The starting design is a 93-residue minibinder that lays its third strand along a HIRAN domain-containing protein from a hydrothermal vent metagenome, with its first helix resting alongside. Nothing here is measured: the structures and all effects on binding are a model's predictions.

Target: MLINTFQFPIKGTYYYGAGLALESEWLSKNTQLMLSTEPDNPYDEHAIQIWCRNPEKNSTSKLLLGYVPRALAKQLSPYLKMGLKQNNPLHIHVIHKAKSGKYIEIDCQMQLNLSWLNMLKIQWLVFWIRQQHMFTYFKKQFKSPFKK

Starting design: QDEKEEIWDDVERRLFEHLGQQELNKKELRKLAKLILSYIKKRFESDGGYKFKYKIESDKKKNILTVKVELKPKNGDKDAEPDKREFKIELEN

Predicted structure:
Amino acid sequence: MLINTFQFPIKGTYYYGAGLALESEWLSKNTQLMLSTEPDNPYDEHAIQIWCRNPEKNSTSKLLLGYVPRALAKQLSPYLKMGLKQNNPLHIHVIHKAKSGKYIEIDCQMQLNLSWLNMLKIQWLVFWIRQQHMFTYFKKQFKSPFKK
Amino acid sequence: QDEKEEIWDDVERRLFEHLGQQELNKKELRKLAKLILSYIKKRFESDGGYKFKYKIESDKKKNILTVKVELKPKNGDKDAEPDKREFKIELEN
């Protein structure tokens, strides 16, 4: 088993509470985030939610930021459901945050113990997800002429 | 567009002012969120270009409050999908 790190963008950040988290400064570089499975999700039984904690005072409330990308969640969900998170530090953390008008980018990094073959598979998936995310962001920039 | 962004900014700002600022239980936070969203609706809907809808849901099994907000242009395409956002807040108790 090899310790592997990989990075991915949070999906759905516009729709969910990521903007609120950024406005309130709940997110900084290296802020730890929490994962939760959503097996009763009618659109994706492998959906994995990403939450952040309110850092202020003695608050224990959490805010939903978005989701792990669908393709990656499909690969990770069986491990989480079978208790893989018990054997890994499944905390993920923020590595990059930016808000450009309506568009919110939050990149996070996750660490897992993986076999060599699974490591290559996930790294390839992560590369592809980043390319698609970049193309989507690029398209929105041209459709939204400006003054963000 | 600028109006839509202003409405969303106001929603986020006012919800932030009350998230974690007080030790509120789910019932109290639900009541407060309803007051906040009703105020925002009244402020923007009558003279603005958007229809403002909101729904506040509580999970029976979990201590999660879900706030759903939708904006739809009053004079736009009737079949156009409204701009929707959803804020989920999980409480300790």

The binder's E86, K88 and E90 pair backbone to backbone with target Y15, L64 and K62, respectively, and its E92 reaches T60 in a target loop. Binder W8, D83 and R85 hydrogen-bond to target Y14, while F16 leans on the helix bearing target L20. All mutations are in the binder, and each mutant is built on and compared with the template, the best design so far.

Are K4F and E92D together expected to be affinity-enhancing or affinity-reducing? Expected to be neither. Position 4, in helix 1, has no lasting target contact as lysine or phenylalanine. At loop position 92, the shorter aspartate touches and hydrogen-bonds to target T60 just as glutamate does. Binder E5 newly meets target G101, to no evident benefit, and the template stays.

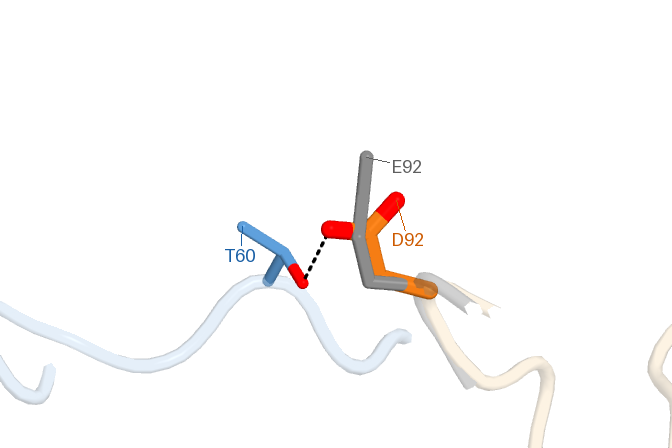
E92D beside target T60, with the old side chain gray, the new one orange and target residues blue. Dashes in these pictures mark polar contacts in a single prediction; the description keeps to bonds found in a majority of the models.

If the template acquires E12I, which direction would binding move? Probably nowhere. In helix 1, E12 lies against target G19 and forms a salt bridge with K99. Isoleucine gives these up and rests on target L20 and E23, so the new nonpolar contact may roughly repay the lost ion pair. The mutation is not kept.

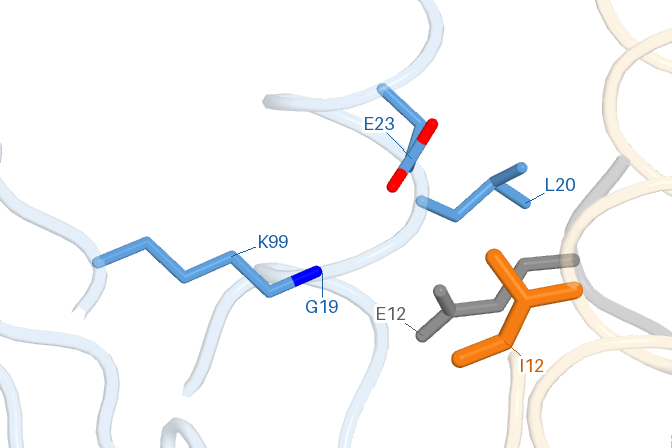
E12I with target G19, L20, E23 and K99.

Would L19Q be a step backward for this binder? Yes, predicted binding worsens. L19, in helix 1, only grazes target L20 and N54, yet with glutamine the model cannot place the binder reliably. Such light contact hardly explains the loss; perhaps the leucine supports the binder's own fold. It stays.

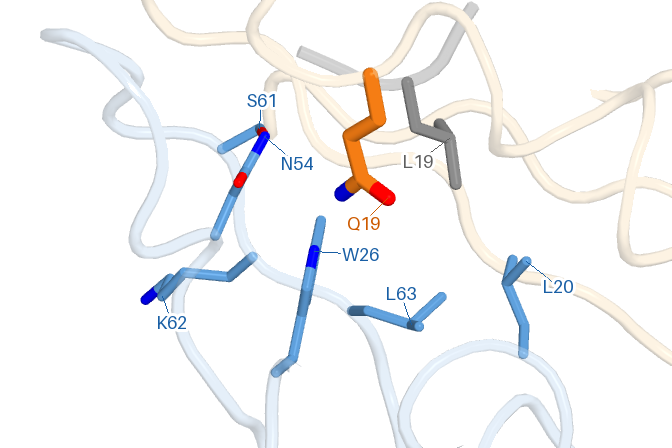
L19Q, overlaid on the template's pose, with target L20, W26, N54, S61, K62 and L63.

Does E90Q damage binding to the target? It doesn't; computed binding is stable. Glutamine keeps this strand position's backbone pairing with target K62 and its packing against W51 and K62, while the salt bridge becomes a hydrogen bond. Elsewhere, binder L19's backbone bonds to target N54, and the binder's own K62 pairs with target D40. The charge at 90 seems dispensable, but the template is unchanged.

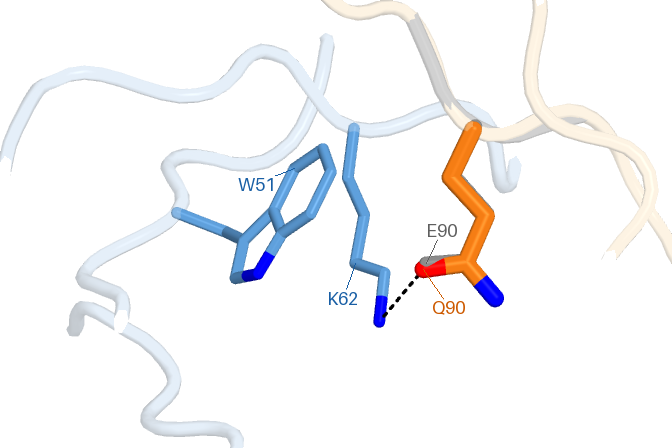
E90Q with target W51 and K62.

Is E92Q beneficial, detrimental or neutral? Neutral, by prediction. Glutamine still lies against target T60 but loses the hydrogen bond, which suggests that this bond contributes little in the starting design. E92 remains.

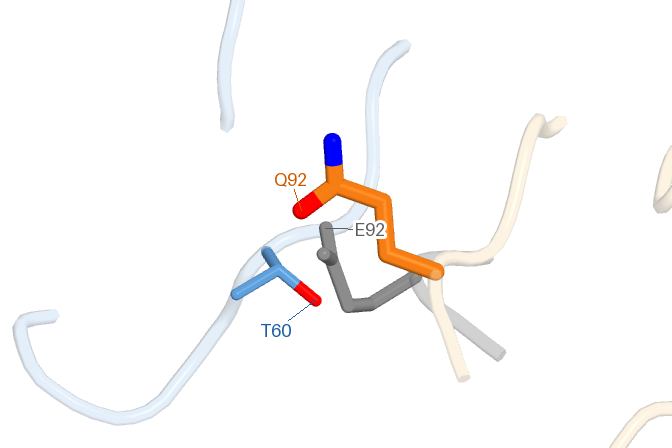
E92Q with target T60.

Is I89M expected to raise or lower affinity? Expected to do neither. This strand 3 isoleucine brushes target S61, K62 and L63, and methionine brushes W51, K62 and L63. Exchanging one marginal hydrophobic contact for another appears to matter little, and the mutant is set aside.

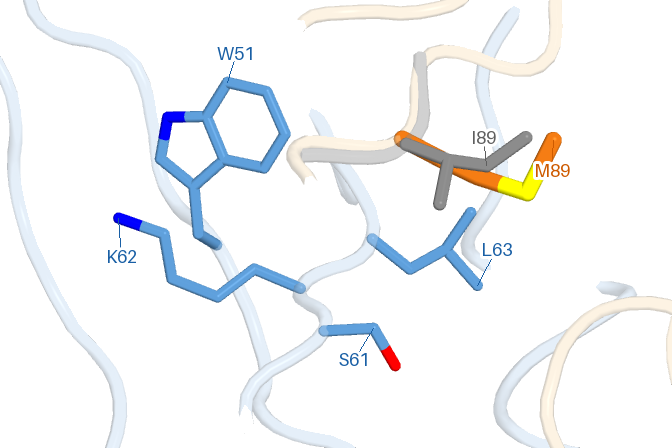
I89M with target W51, S61, K62 and L63.

Suppose the template takes on Q21R: where does binding go? It most likely stays flat. Position 21 is in helix 2, where neither glutamine nor arginine holds a contact with the target. The added positive charge finds no steady partner and is not carried forward.

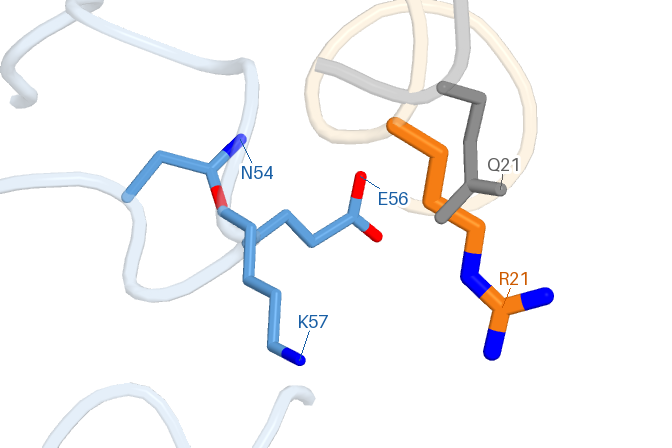
Q21R with target N54, E56 and K57.

Would Q21K with E92D be a step backward? No, a predicted step forward. K21 makes no lasting target contact, and D92 keeps glutamate's hydrogen bond and packing with target T60, so the contacts do not explain the gain. E92D made no difference when paired with K4F, but neither of the present mutations is tested alone, and the credit belongs to the pair. Both enter the template.

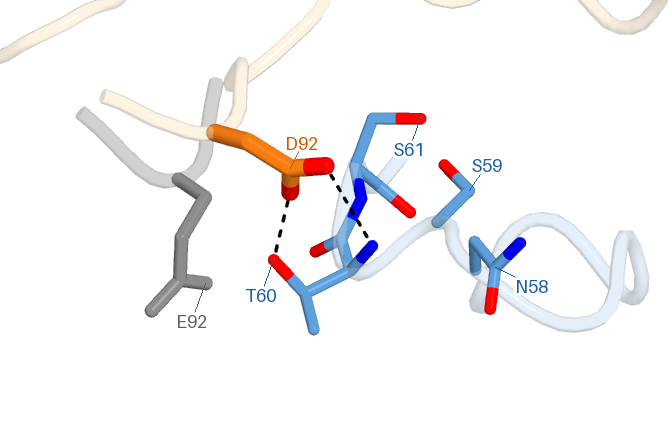
E92D with target N58, S59, T60 and S61.

Does D83Y harm binding? It doesn't; modelled binding improves. In strand 3, D83 touches and hydrogen-bonds to target Y14, whereas tyrosine has no persistent target contact. The binder shifts, its K84 leaves target Y15, and its E12 no longer sits close to the like-charged target E23. The gain may come from this repositioning and the relief of repulsion. D83Y joins the template.

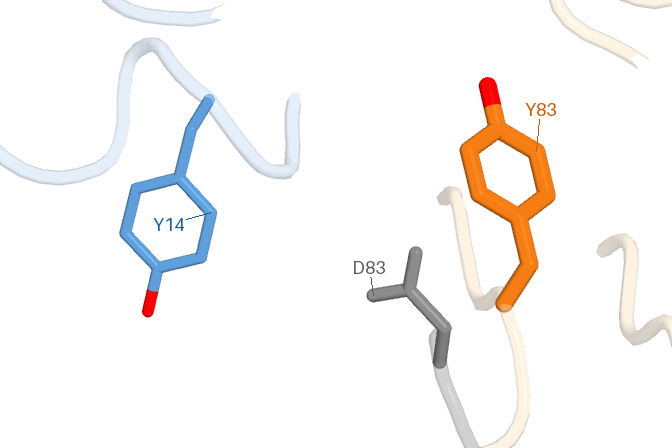
D83Y with target Y14.

Which label fits Y39H: beneficial, detrimental or neutral? Detrimental, and strongly so in the prediction. In the current template, Y39 of helix 3 lies across G19, L20 and E23 on the target's helix. The smaller, more polar histidine holds none of these contacts, and the binder moves. A broad ring probably suits this patch because glycine, lacking a side chain, lets it lie close. Y39 is retained.

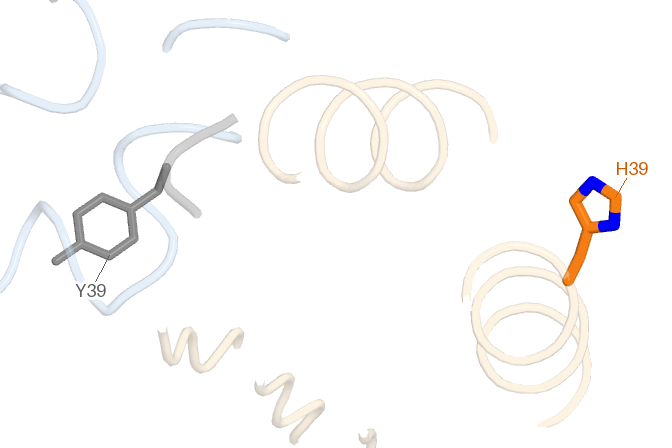
Y39H, with the template overlaid on the mutant's pose and no target residue near enough to draw.

Is L32Q expected to enhance or reduce affinity? Expected to reduce it sharply. L32, also in helix 3, sits against target W26, and the glutamine mutant has no dependable docked position. Leucine offers the tryptophan ring a nonpolar surface, whereas an amide is likely costly to bury there. The template keeps its leucine.

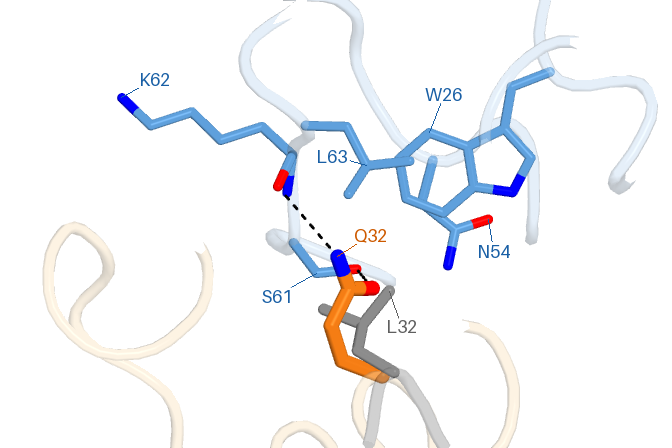
L32Q with target W26, N54, S61, K62 and L63.

Were the template to acquire R85A, which way would binding move? Upward by a large margin, most likely. R85, in strand 3, hydrogen-bonds to the backbone of target Y14 and rests on Y15, while alanine merely skims Y15. Helix 3, however, gains contacts: binder E28 and K31 meet target E56, and I36 meets L20. Removing the long side chain seems to let that helix settle onto the target, which may be worth more than the lost bond. R85A is carried forward.

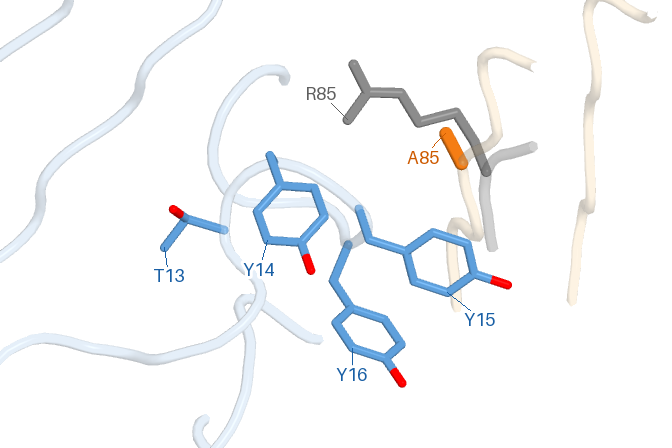
R85A with target T13, Y14, Y15 and Y16.

Would L32Q be a step backward now that the template carries A85? Yes, predicted binding again falls steeply. The leucine still contacts target W26, and glutamine again leaves the binder's placement uncertain. The added helix 3 contacts apparently cannot make up for it, so L32 stays.

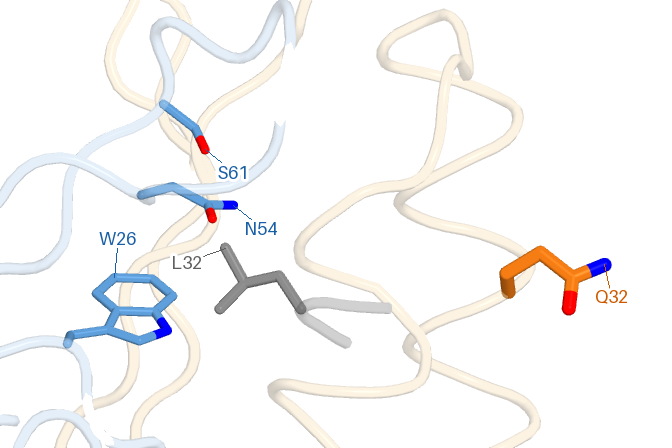
L32Q, overlaid on the template's pose, with target W26, N54 and S61.

Does E86V damage binding? It does; computed binding suffers. Valine preserves the strand's backbone pairing with target Y15 and its packing against Y15 and Y16, but cannot make glutamate's side-chain hydrogen bond to Y15. Binder I36 also loses target L20, and D92 trades one hydrogen bond to target T60 for a backbone one. The polar tip of E86 may help hold the binder in position, and it is kept.

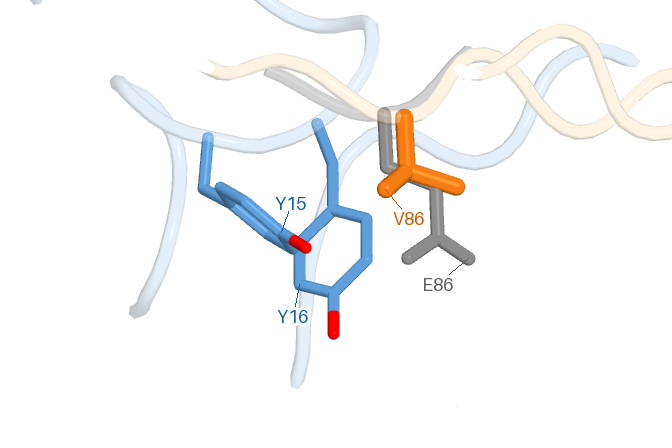
E86V with target Y15 and Y16.

How should A85K be labelled: beneficial, detrimental or neutral? Predicted to be severely detrimental. Where alanine just skims target Y15, lysine restores the hydrogen bond to the Y14 backbone that arginine made. Binder E28 and K31 lose their packing on target E56, and I36 loses L20, the very contacts that came with alanine. This supports the idea that a long side chain here holds helix 3 away. A85 remains.

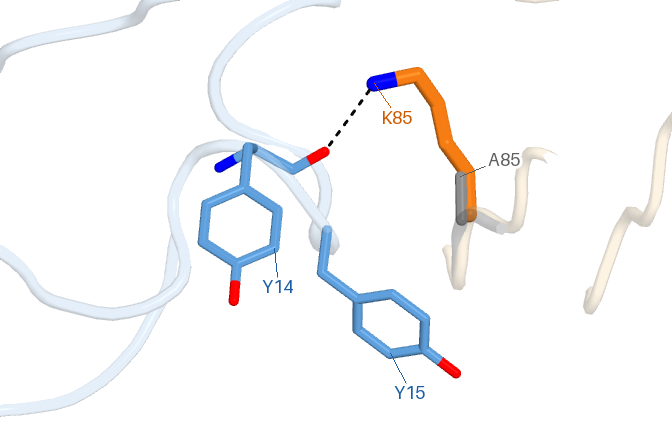
A85K with target Y14 and Y15.

Is D92N expected to strengthen or weaken affinity? Expected to weaken it greatly. In this template, D92 lies against target T60 and hydrogen-bonds to it, as well as to the backbone of T60 and S61. With asparagine, no trustworthy arrangement emerges. A carboxylate accepts hydrogen bonds through both oxygens, and an amide may be unable to reproduce that grip. Since E92Q was tolerated in the starting design, any need for charge seems specific to the shorter side chain or the later template. D92 is kept.

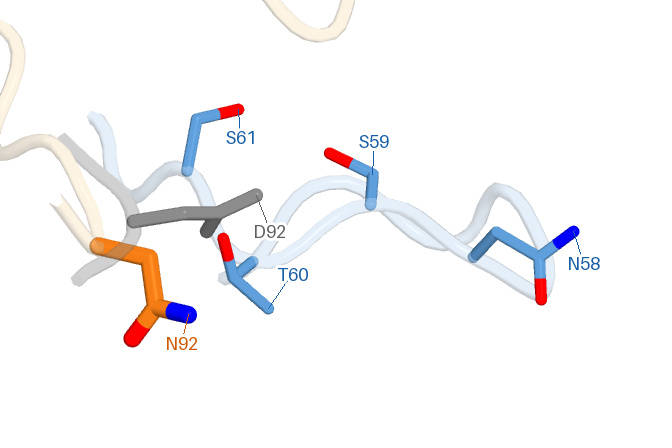
D92N with target N58, S59, T60 and S61.

If A85F enters the template, which direction would binding take? Downward, most likely. Despite its size, phenylalanine only brushes target Y14 and Y15. Binder I36 loses target L20, and E28 exchanges its packing on target E56 for hydrogen bonds to S59 and S61. Binder R43 loses its bond to the target's Y14 backbone and nears the like-charged K99. Bulk at 85 appears to disturb helix 3 even without a charge, so alanine stays.

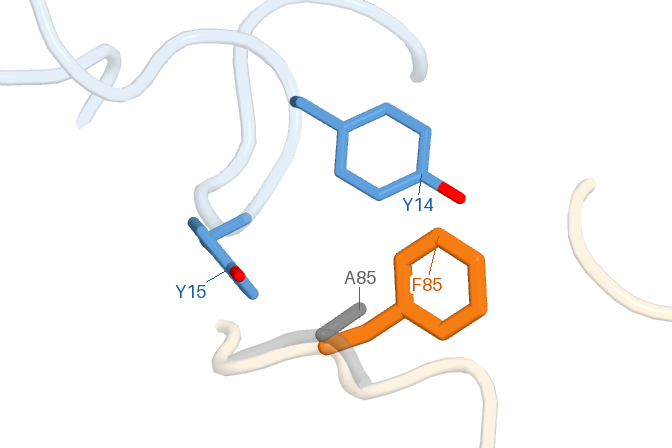
A85F with target Y14 and Y15.

Would L32Q and E86V together be a step backward? Yes, a large one in the model. The mutations remove the leucine that meets target W26 and the glutamate that bonds to target Y15, and the binder can no longer be placed with confidence. Each is unfavorable alone, and L32Q by itself produces this kind of loss. Neither is adopted.

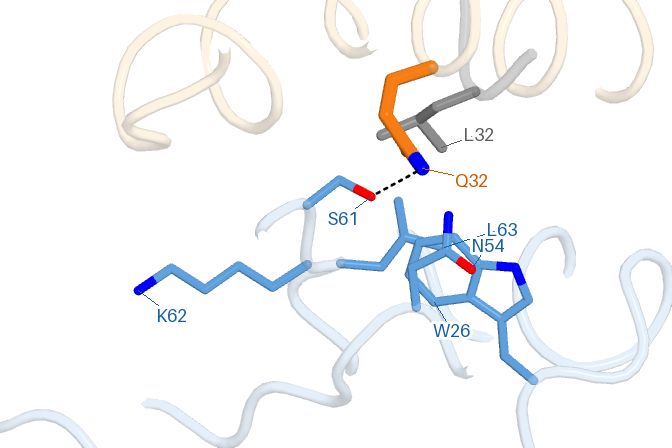
L32Q with target W26, N54, S61, K62 and L63.

The best design overall carries Q21K, D83Y, R85A and E92D. It is predicted to bind far better than the starting design, with a confidently modelled interface.

Final design: QDEKEEIWDDVERRLFEHLGKQELNKKELRKLAKLILSYIKKRFESDGGYKFKYKIESDKKKNILTVKVELKPKNGDKDAEPYKAEFKIELDN

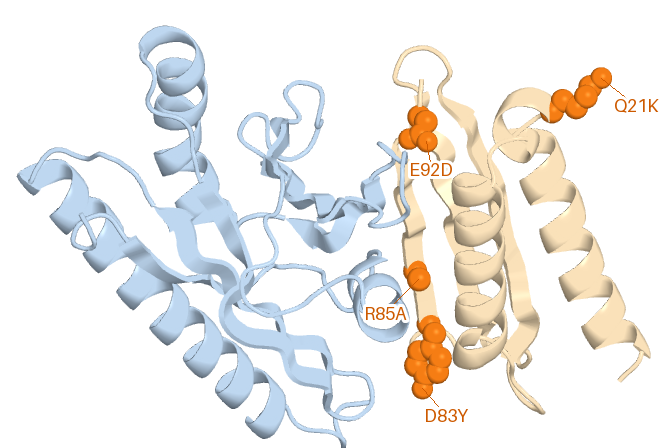
The final complex, with the target pale blue, the binder pale orange and side chains that differ from the start as orange spheres.

For this target, the predictions favor a strand and a helix working together. The strand pairs with the backbone of target Y15, L64 and K62 through binder positions 86, 88 and 90. It does best with a hydrogen-bonding glutamate at 86 and ends in an aspartate at 92 that grips the target's T60–S61 loop. Helix 3 presents a nonpolar leucine at 32 to target W26, I36 to L20, and a broad tyrosine at 39 to G19, L20 and E23. Around these, binder K31 and K42 form salt bridges with target E56 and E23.

The predictions also favor a small residue at 85 and tyrosine over aspartate at 83, though both choices give up a hydrogen bond to target Y14. They argue against long or bulky side chains at 85, glutamine at 19 or 32, histidine at 39, valine at 86 and asparagine at 92.